Scientist: The target is a bacterial superoxide dismutase, possibly just one domain of it: MYRVIEMYGDYEPWWFIEGWEEDVIMSQSFDKYYDALKYYKSCWFELEKKNPLYKSRSDLMTIFWDPADKRWCDECDEYLQQYHSLALLQDEQVIPDEKLRPGYEKQTGQEKHRSCRMKWR

The starting nanobody, numbered sequentially along its chain, is: QVQLVESGGGLVQPGGSLRLSCAASGITGYVLLLGWYRQAPGKQRELVARSRSGGRTKYADSVKGRFTISRDNDKSTVYLQMNSLKPEDTAVYYCNIAVPREGSFPPTESWGQGTQVTVSS

A model of the two together, with the target as the first chain:
């Protein structure tokens, strides 16, 4: 069973912290891997049209973001970058190594900046 | 290296209250998730409360309405206020913090040594 999901929120898609499913805004299930992959690619291009920046990984997970799309976090005392994320899951897990797609490893030419200040999210 | 030190445990009568504290040090990035877990003798460790950004807090059903997780970002401290304590709340309570690591999933989890809470007549 394969599932393509879109998420929106404070986190990149690949941490899978407890409660990560709360950020899921769209989901579609497939029996066949290549049907899921076609759908993933279709969603990928739609998100690329709406977001200037992305980081796509060979394990079929991508973050998309707009630097202007931030929300104020009272408990953090700062603005948090918002991410639209896309993932293709097999049996609710990251795809196995034999299904990795090296040609999908790409990003807009800028790494995400890490803060040097200690922060809580 | 993140270090967590719990305090505030002790012996209390049924219906009493305790406030647990977890002082964190060595955090160099964002905190993805923070929470309290407990483990009673002969049982598996279970979630008590967890918190993530956006005020998204979850409690175990058995403590909902009685326990409150909170934090003080200036002191890098997480709290668990426990009210209306019952004998079944007897356990070692552990603080847990998840932070990003180099690469990605899974995030780095840090655990304290635990503080004993005993609810008995």
């Amino acid at each position: 069973m394969y599932r393509v999901i879109e998420m929106y929120g404070d986190y990149e898609p690949w941490w899978f912290i407890e409660g990560w499913e709360e950020d899921v805004i769209m989901s579609q299930s497939f029996d066949k891997y290549y049907d899921a992959l076609k759908y993933y690619k279709s969603c990928w291009f739609e998100l690329e049209k709406k977001n200037p920046l992305y980081k796509s990984r060979s394990d079929l997970m991508t973050i998309f973001w707009d630097p202007a799309d931030k929300r104020w976090c009272d408990e953090c005392d700062e603005y948090l970058q918002q991410y639209h994320s896309l993932a293709l899951l097999q049996d609710e897990q990251v795809i196995p190594d034999e299904k990795l797609r090296p040609g999908y490893e790409k990003q807009t030419g800028q790494e995400k900046h890490r803060s040097c200040r200690m922060k809580w999210r | 290296q993140v270090q967590l030190v719990e305090s505030g445990g002790g012996l209390v009568q049924p219906g009493g209250s305790l406030r647990l504290s977890c002082a964190a040090s060595g955090i160099t990035g964002y905190v993805l998730l923070l929470g309290w877990y407990r483990q009673a003798p002969g049982k598996q460790r279970e979630l008590v409360a967890r918190s993530r950004s956006g005020g998204r807090t979850k409690y175990a059903d058995s403590v909902k309405g009685r326990f409150t997780i909170s934090r003080d970002n200036d002191k890098s401290t997480v709290y668990l206020q426990m009210n209306s304590l019952k004998p079944e709340d007897t356990a070692v309570y552990y603080c847990n913090i998840a932070v990003p690591r180099e690469g990605s999933f899974p995030p780095t989890e840090s655990w304290g040594q635990g503080t004993q809470v005993t609810v008995s007549s």

Colleague: Every structure and every effect on binding here comes from computation, not measurement.

Scientist: F105T/P107A changes the binder's CDR3. Phe105 has a backbone hydrogen bond with target Trp14 and rests on Trp15 and Phe16, while Pro107 lies against Trp15. Is this variant a stronger binder than the starting design?

Colleague: Yes, it is predicted to be stronger, and it becomes the reference. Thr105 packs against target Trp14 and hydrogen-bonds to its backbone. Ala107 keeps the Trp15 contact and adds a backbone hydrogen bond there. Unlike proline, alanine has an amide hydrogen to donate, which may help, though both replacements arrive together.

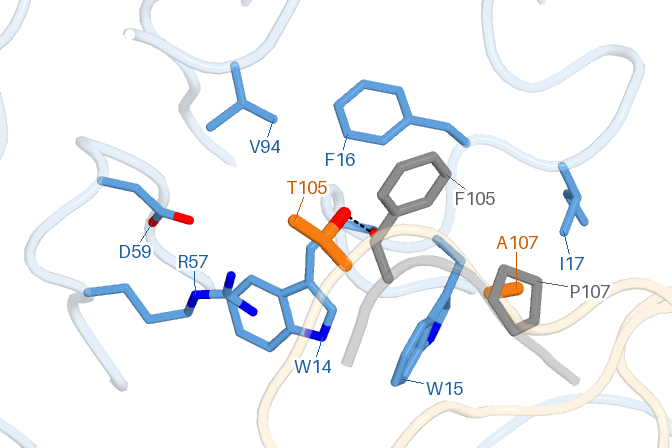
F105T/P107A near target Trp14, Trp15 and Phe16, with old side chains in gray, new ones in orange and target residues in blue. In every panel, a dashed line is a polar contact in that particular model; only those that persist from model to model count as bonds in the text.

Scientist: Next door, Pro106 leans on target Phe16. What does P106Y do to binding?

Colleague: It strengthens predicted binding, so this is the new reference. Tyr106 touches target Phe16 and Val94 and pairs its backbone with Trp14, while Thr105 switches its hydrogen bond to target Arg57. A freed amide and a broader hydrophobic surface probably both contribute.

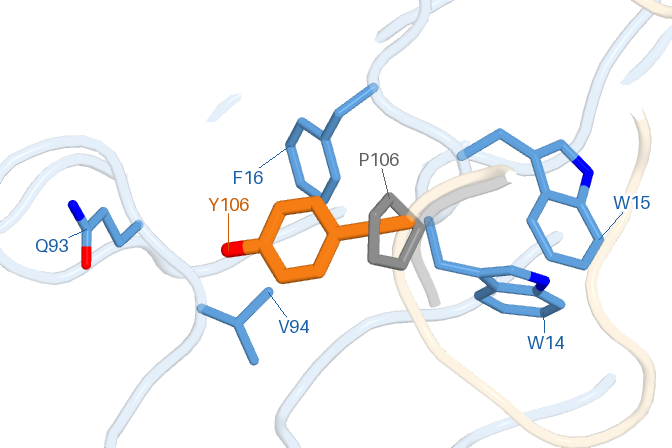
P106Y beside target Trp14, Phe16 and Val94.

Scientist: In CDR1, Leu32 contacts target Tyr11, Trp15 and Ile17, with a backbone hydrogen bond to Tyr11. Would L32P be a step backward?

Colleague: Yes, modelled binding worsens sharply, and the reference stands. Pro32 keeps the hydrogen bond and still meets target Tyr11 and Ile17, but loses Trp15. Leucine's reach seems to matter in this hydrophobic cluster, and proline may also strain the loop.

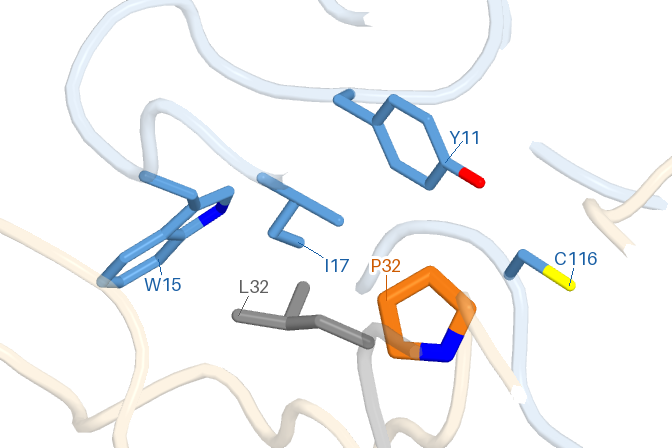
L32P among target Tyr11, Trp15 and Ile17.

Scientist: Thr105 now touches target Trp14 and Phe16 and hydrogen-bonds to Arg57, and Ala107 has its backbone bond with Trp15. Quick sanity check on T105K/A107F: gain, loss, or wash?

Colleague: A large predicted loss, so neither is kept. The variant has no reliable docked arrangement from which to read contacts. Lysine might be repelled by target Arg57, or phenylalanine might crowd Trp15.

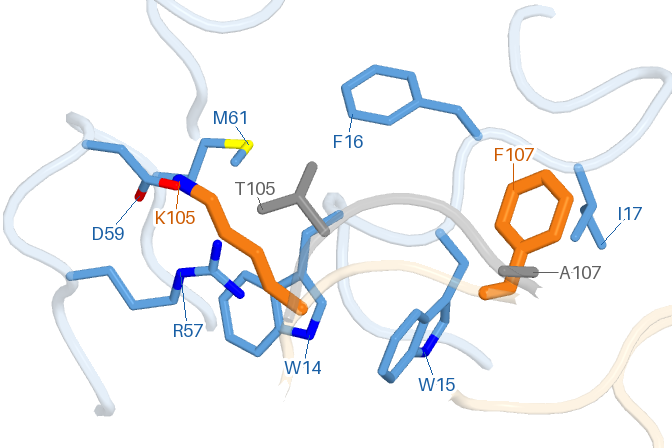
T105K/A107F laid onto the reference's pose, near target Trp14, Trp15, Phe16 and Arg57.

Scientist: Leu34 sits against target Met118 and Trp120. In CDR2, Arg52 touches target Ile17, hydrogen-bonds to the Gly19 backbone and forms a salt bridge with Asp23. Is L34E/R52S a stronger binder than the reference?

Colleague: No, it is expected to be weaker and is dropped. Glu34 finds no lasting contact, and Ser52 trades arginine's partners for a hydrogen bond to target Tyr11. A carboxylate plausibly suits the greasy Met118 and Trp120 surface poorly, but the shorter side chain at 52 could also cost something.

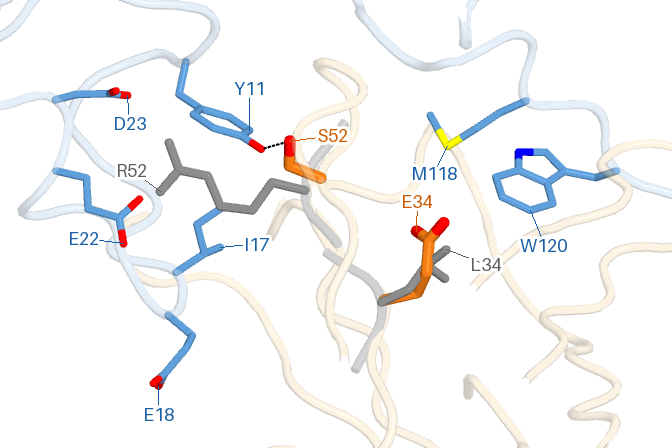
L34E/R52S with target Tyr11, Ile17, Asp23, Met118 and Trp120.

Scientist: Arg101 only grazes target Trp15, the residue whose backbone pairs with Ala107. What does R101V/A107M do to binding?

Colleague: It greatly weakens predicted binding, leaving no trustworthy pose, so the reference stays. This is another setback involving a large side chain at 107. That suggests limited room, although each case includes a second replacement.

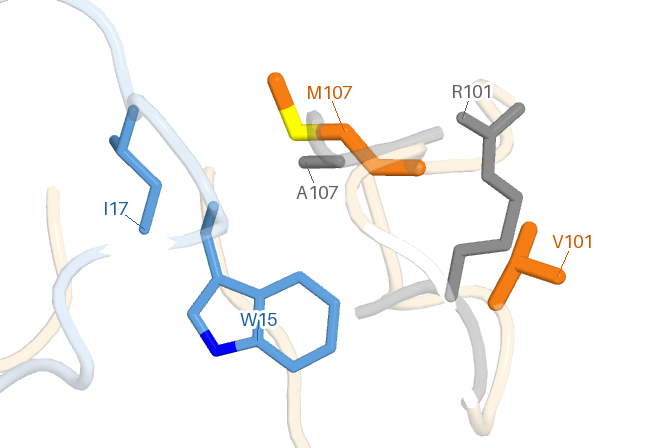
R101V/A107M near target Trp15 and Ile17.

Scientist: Gly54 in CDR2 brushes target Asp10, Arg71, Cys73 and Glu75, and Ala98 in CDR3 just reaches target Ile17. Would G54I/A98Y be a step backward?

Colleague: Yes, a long one in the predictions, and it is set aside. Ile54 packs against target Arg71, Trp72, Cys73 and Leu80, and Tyr98 against Ile17. However, binder Ser53 and Ser104 lose their backbone hydrogen bonds to target Tyr11 and Arg57, respectively. The added bulk may push the loops out of position.

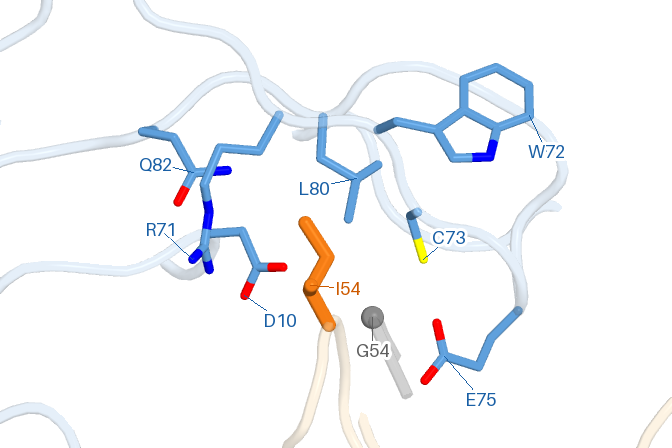
G54I beside target Arg71, Trp72, Cys73 and Leu80.

Scientist: In CDR3, Pro100 rests on target Trp15, and Ser104 bonds to target Arg57 through its backbone. Is P100G/S104G a gain, loss, or wash?

Colleague: A computed gain, making it the reference. Gly100 hardly touches target Trp15, and Gly104 keeps the Arg57 bond. Hydrogen bonds appear elsewhere, from binder Tyr37 to target Glu18, Asn73 to target Trp120, and Tyr106 to the target's Val94 backbone. The glycines' own contacts don't explain the gain, but their flexibility may let the loop settle better.

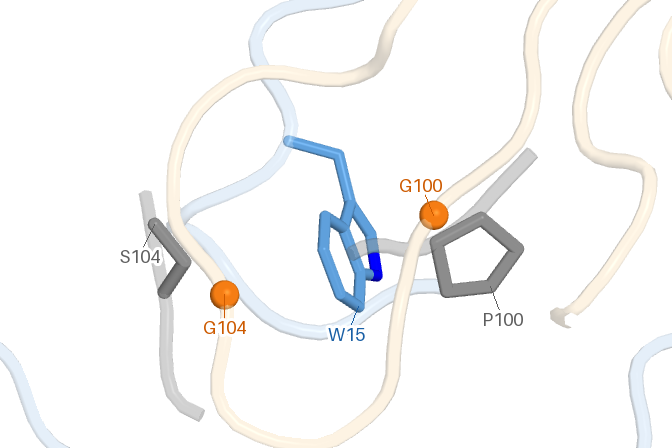
P100G/S104G near target Trp15.

Scientist: Ala107 both touches target Trp15 and pairs with its backbone. Is A107P a stronger binder than the reference?

Colleague: No, it is predicted to be weaker, so alanine stays. Proline retains the packing but loses the hydrogen bond. Since this replacement comes alone, it supports the idea that the backbone amide at 107 matters.

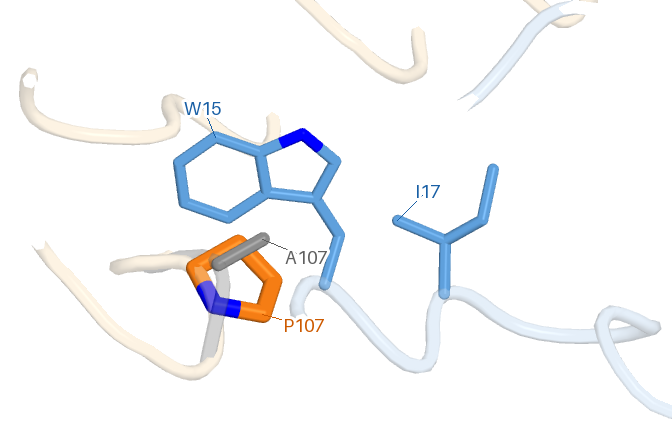
A107P next to target Trp15 and Ile17.

Scientist: Leu34 still meets target Met118 and Trp120. Arg52 now touches target Tyr11 and keeps its bonds to Gly19 and Asp23. What does L34V/R52M do to binding?

Colleague: It strengthens modelled binding, and both carry forward in the reference. Val34 preserves leucine's contacts, and Met52 lies across target Tyr11, Ile17 and Gly19. Binder Arg56 also gains a salt bridge with target Asp10. Hydrophobic packing at 52 can apparently stand in for the lost polar bonds, though neither replacement can take sole credit.

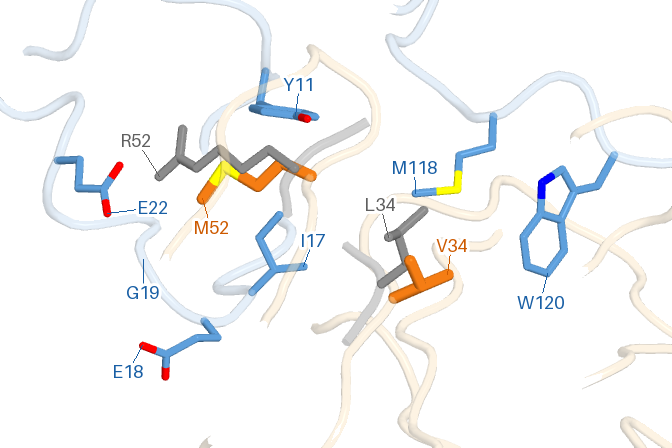
L34V/R52M with target Tyr11, Ile17, Gly19, Met118 and Trp120.

Scientist: With Met52 on target Tyr11, Ile17 and Gly19, would M52Y be a step backward?

Colleague: No, more like standing still in the predictions, and methionine remains. Tyr52 touches target Ile17 and hydrogen-bonds to the Glu18 backbone, but binder Arg50 and Lys58 lose their salt bridges with target Glu22 and Glu18. The gains and losses may simply cancel.

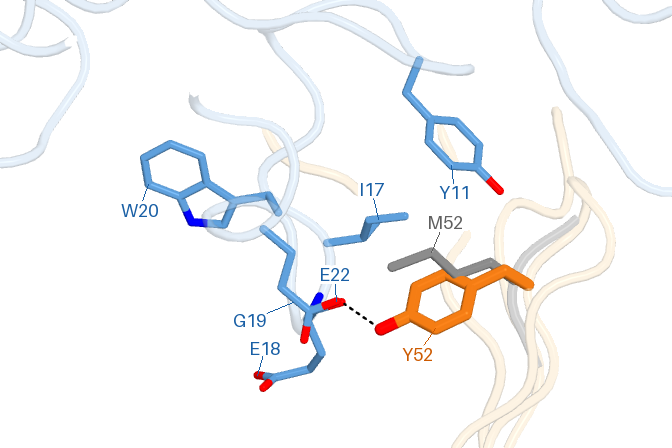
M52Y near target Tyr11, Ile17, Glu18 and Gly19.

Scientist: Arg101 still skims target Trp15, and Gly104 has its backbone bond to target Arg57. Quick check on R101Y/G104Y: gain, loss, or wash?

Colleague: A predicted wash, leaving the reference unchanged. Tyr101 only brushes target Trp15, and Tyr104 makes glancing contact with Trp14, Trp15 and Arg57, without the hydrogen bond. These positions seem to tolerate rings but offer them little to settle against.

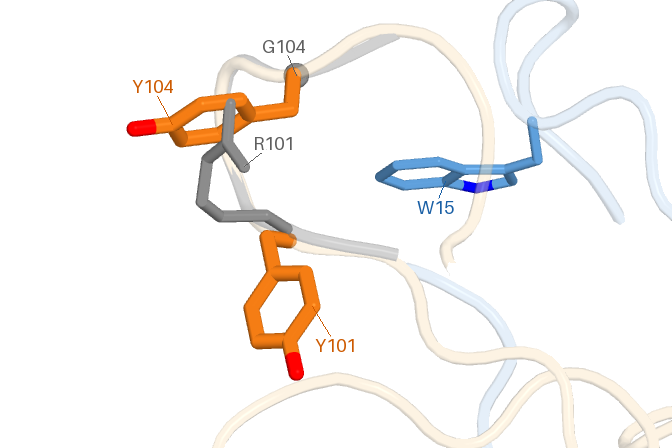
R101Y/G104Y near target Trp15.

Scientist: Gly103 is just within reach of target Arg57, while Thr105 hydrogen-bonds to that arginine and touches target Val94. Is G103S/T105F a stronger binder than the reference?

Colleague: No, it is computed to be weaker and isn't kept. Ser103 has no stable partner. Phe105 packs on target Trp14 and Val94 but cannot replace threonine's hydrogen bond. Losing that hydroxyl is a plausible cause, as is losing glycine's flexibility at 103.

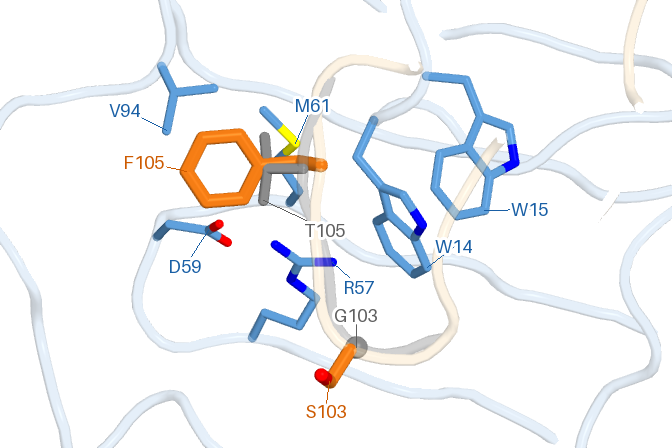
G103S/T105F near target Trp14, Arg57 and Val94.

Scientist: Arg56 in CDR2 forms salt bridges with target Asp10, Glu22 and Asp23, and Gly104 bonds to target Arg57. What does R56G/G104D do to binding?

Colleague: It weakens predicted binding severely, so the reference holds. Gly56 loses those salt bridges, while Asp104 keeps the backbone bond. Binder Val34 also loses contact with target Trp120, and Met52 with target Gly19. Since 104 accepts several side chains, removing the positive charge from the acidic patch is the likelier cause, though it isn't isolated.

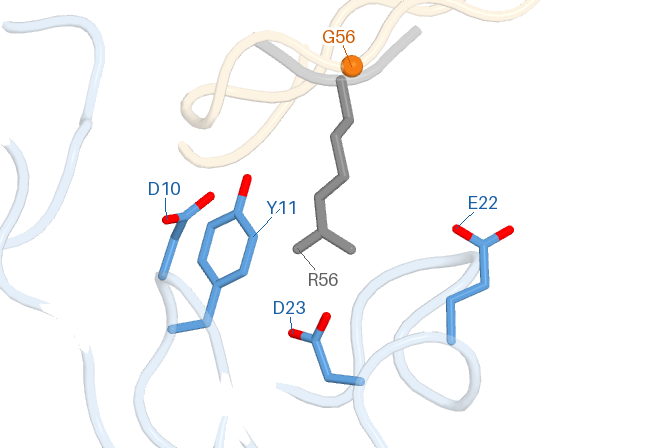
R56G facing target Asp10, Glu22 and Asp23.

Scientist: Leu32 lies against target Tyr11, Trp15 and Ile17, with Gly100 at the edge of Trp15. Would L32P/G100D be a step backward?

Colleague: Yes, expected binding falls steeply, with no dependable pose, and it is discarded. L32P alone already causes a large predicted drop, so it may suffice here. What Asp100 contributes is unclear.

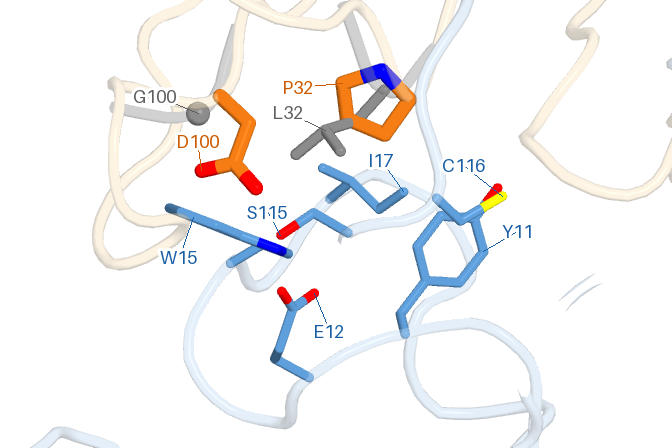
L32P/G100D laid onto the reference's pose, near target Tyr11, Trp15 and Ile17.

Scientist: Which design comes out best overall?

Colleague: The one carrying L34V/R52M/P100G/S104G/F105T/P106Y/A107 in its reference form, with alanine supplied by P107A. It is predicted to bind far better than the start, with a confidently modelled interface. Its sequence is: QVQLVESGGGLVQPGGSLRLSCAASGITGYVLLVGWYRQAPGKQRELVARSMSGGRTKYADSVKGRFTISRDNDKSTVYLQMNSLKPEDTAVYYCNIAVGREGGTYATESWGQGTQVTVSS

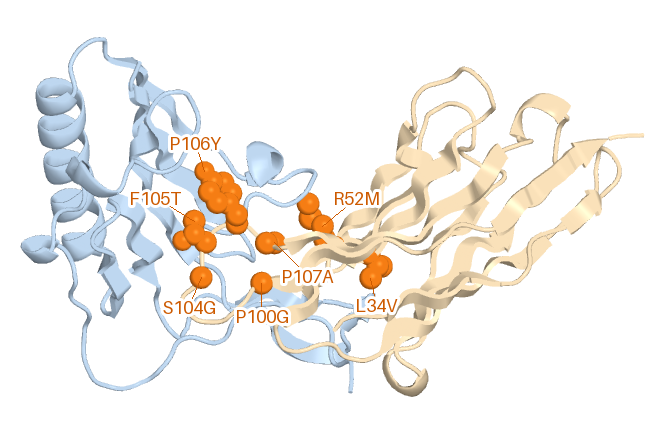
The final complex, with the target in pale blue, the binder in pale orange and side chains that differ from the start as orange spheres.

Scientist: So what does this target want from a binder?

Colleague: The predictions favor a CDR3 that pairs its backbone with target Trp14 and Trp15. That means tyrosine at 106, reaching Phe16 and Val94, and a small residue with a free amide at 107. Threonine at 105 suits target Arg57, and glycines at 100 and 104 help as a pair.

They also favor hydrophobic side chains on two patches: Leu32 and Met52 around target Tyr11 and Ile17, and Val34 on target Met118 and Trp120, supported by binder Ile27, Val31 and Ile97. Positive charge belongs opposite the target's Asp10, Glu18, Glu22 and Asp23, supplied by Arg56 along with Arg50 and Lys58.

The clearest thing to avoid is proline at 32 or 107, and 106 also does better without it. On evidence from paired replacements only, the predictions disfavor an acid at 34, lysine or phenylalanine at 105, bulk at 54, 98 or 107, and losing Arg56.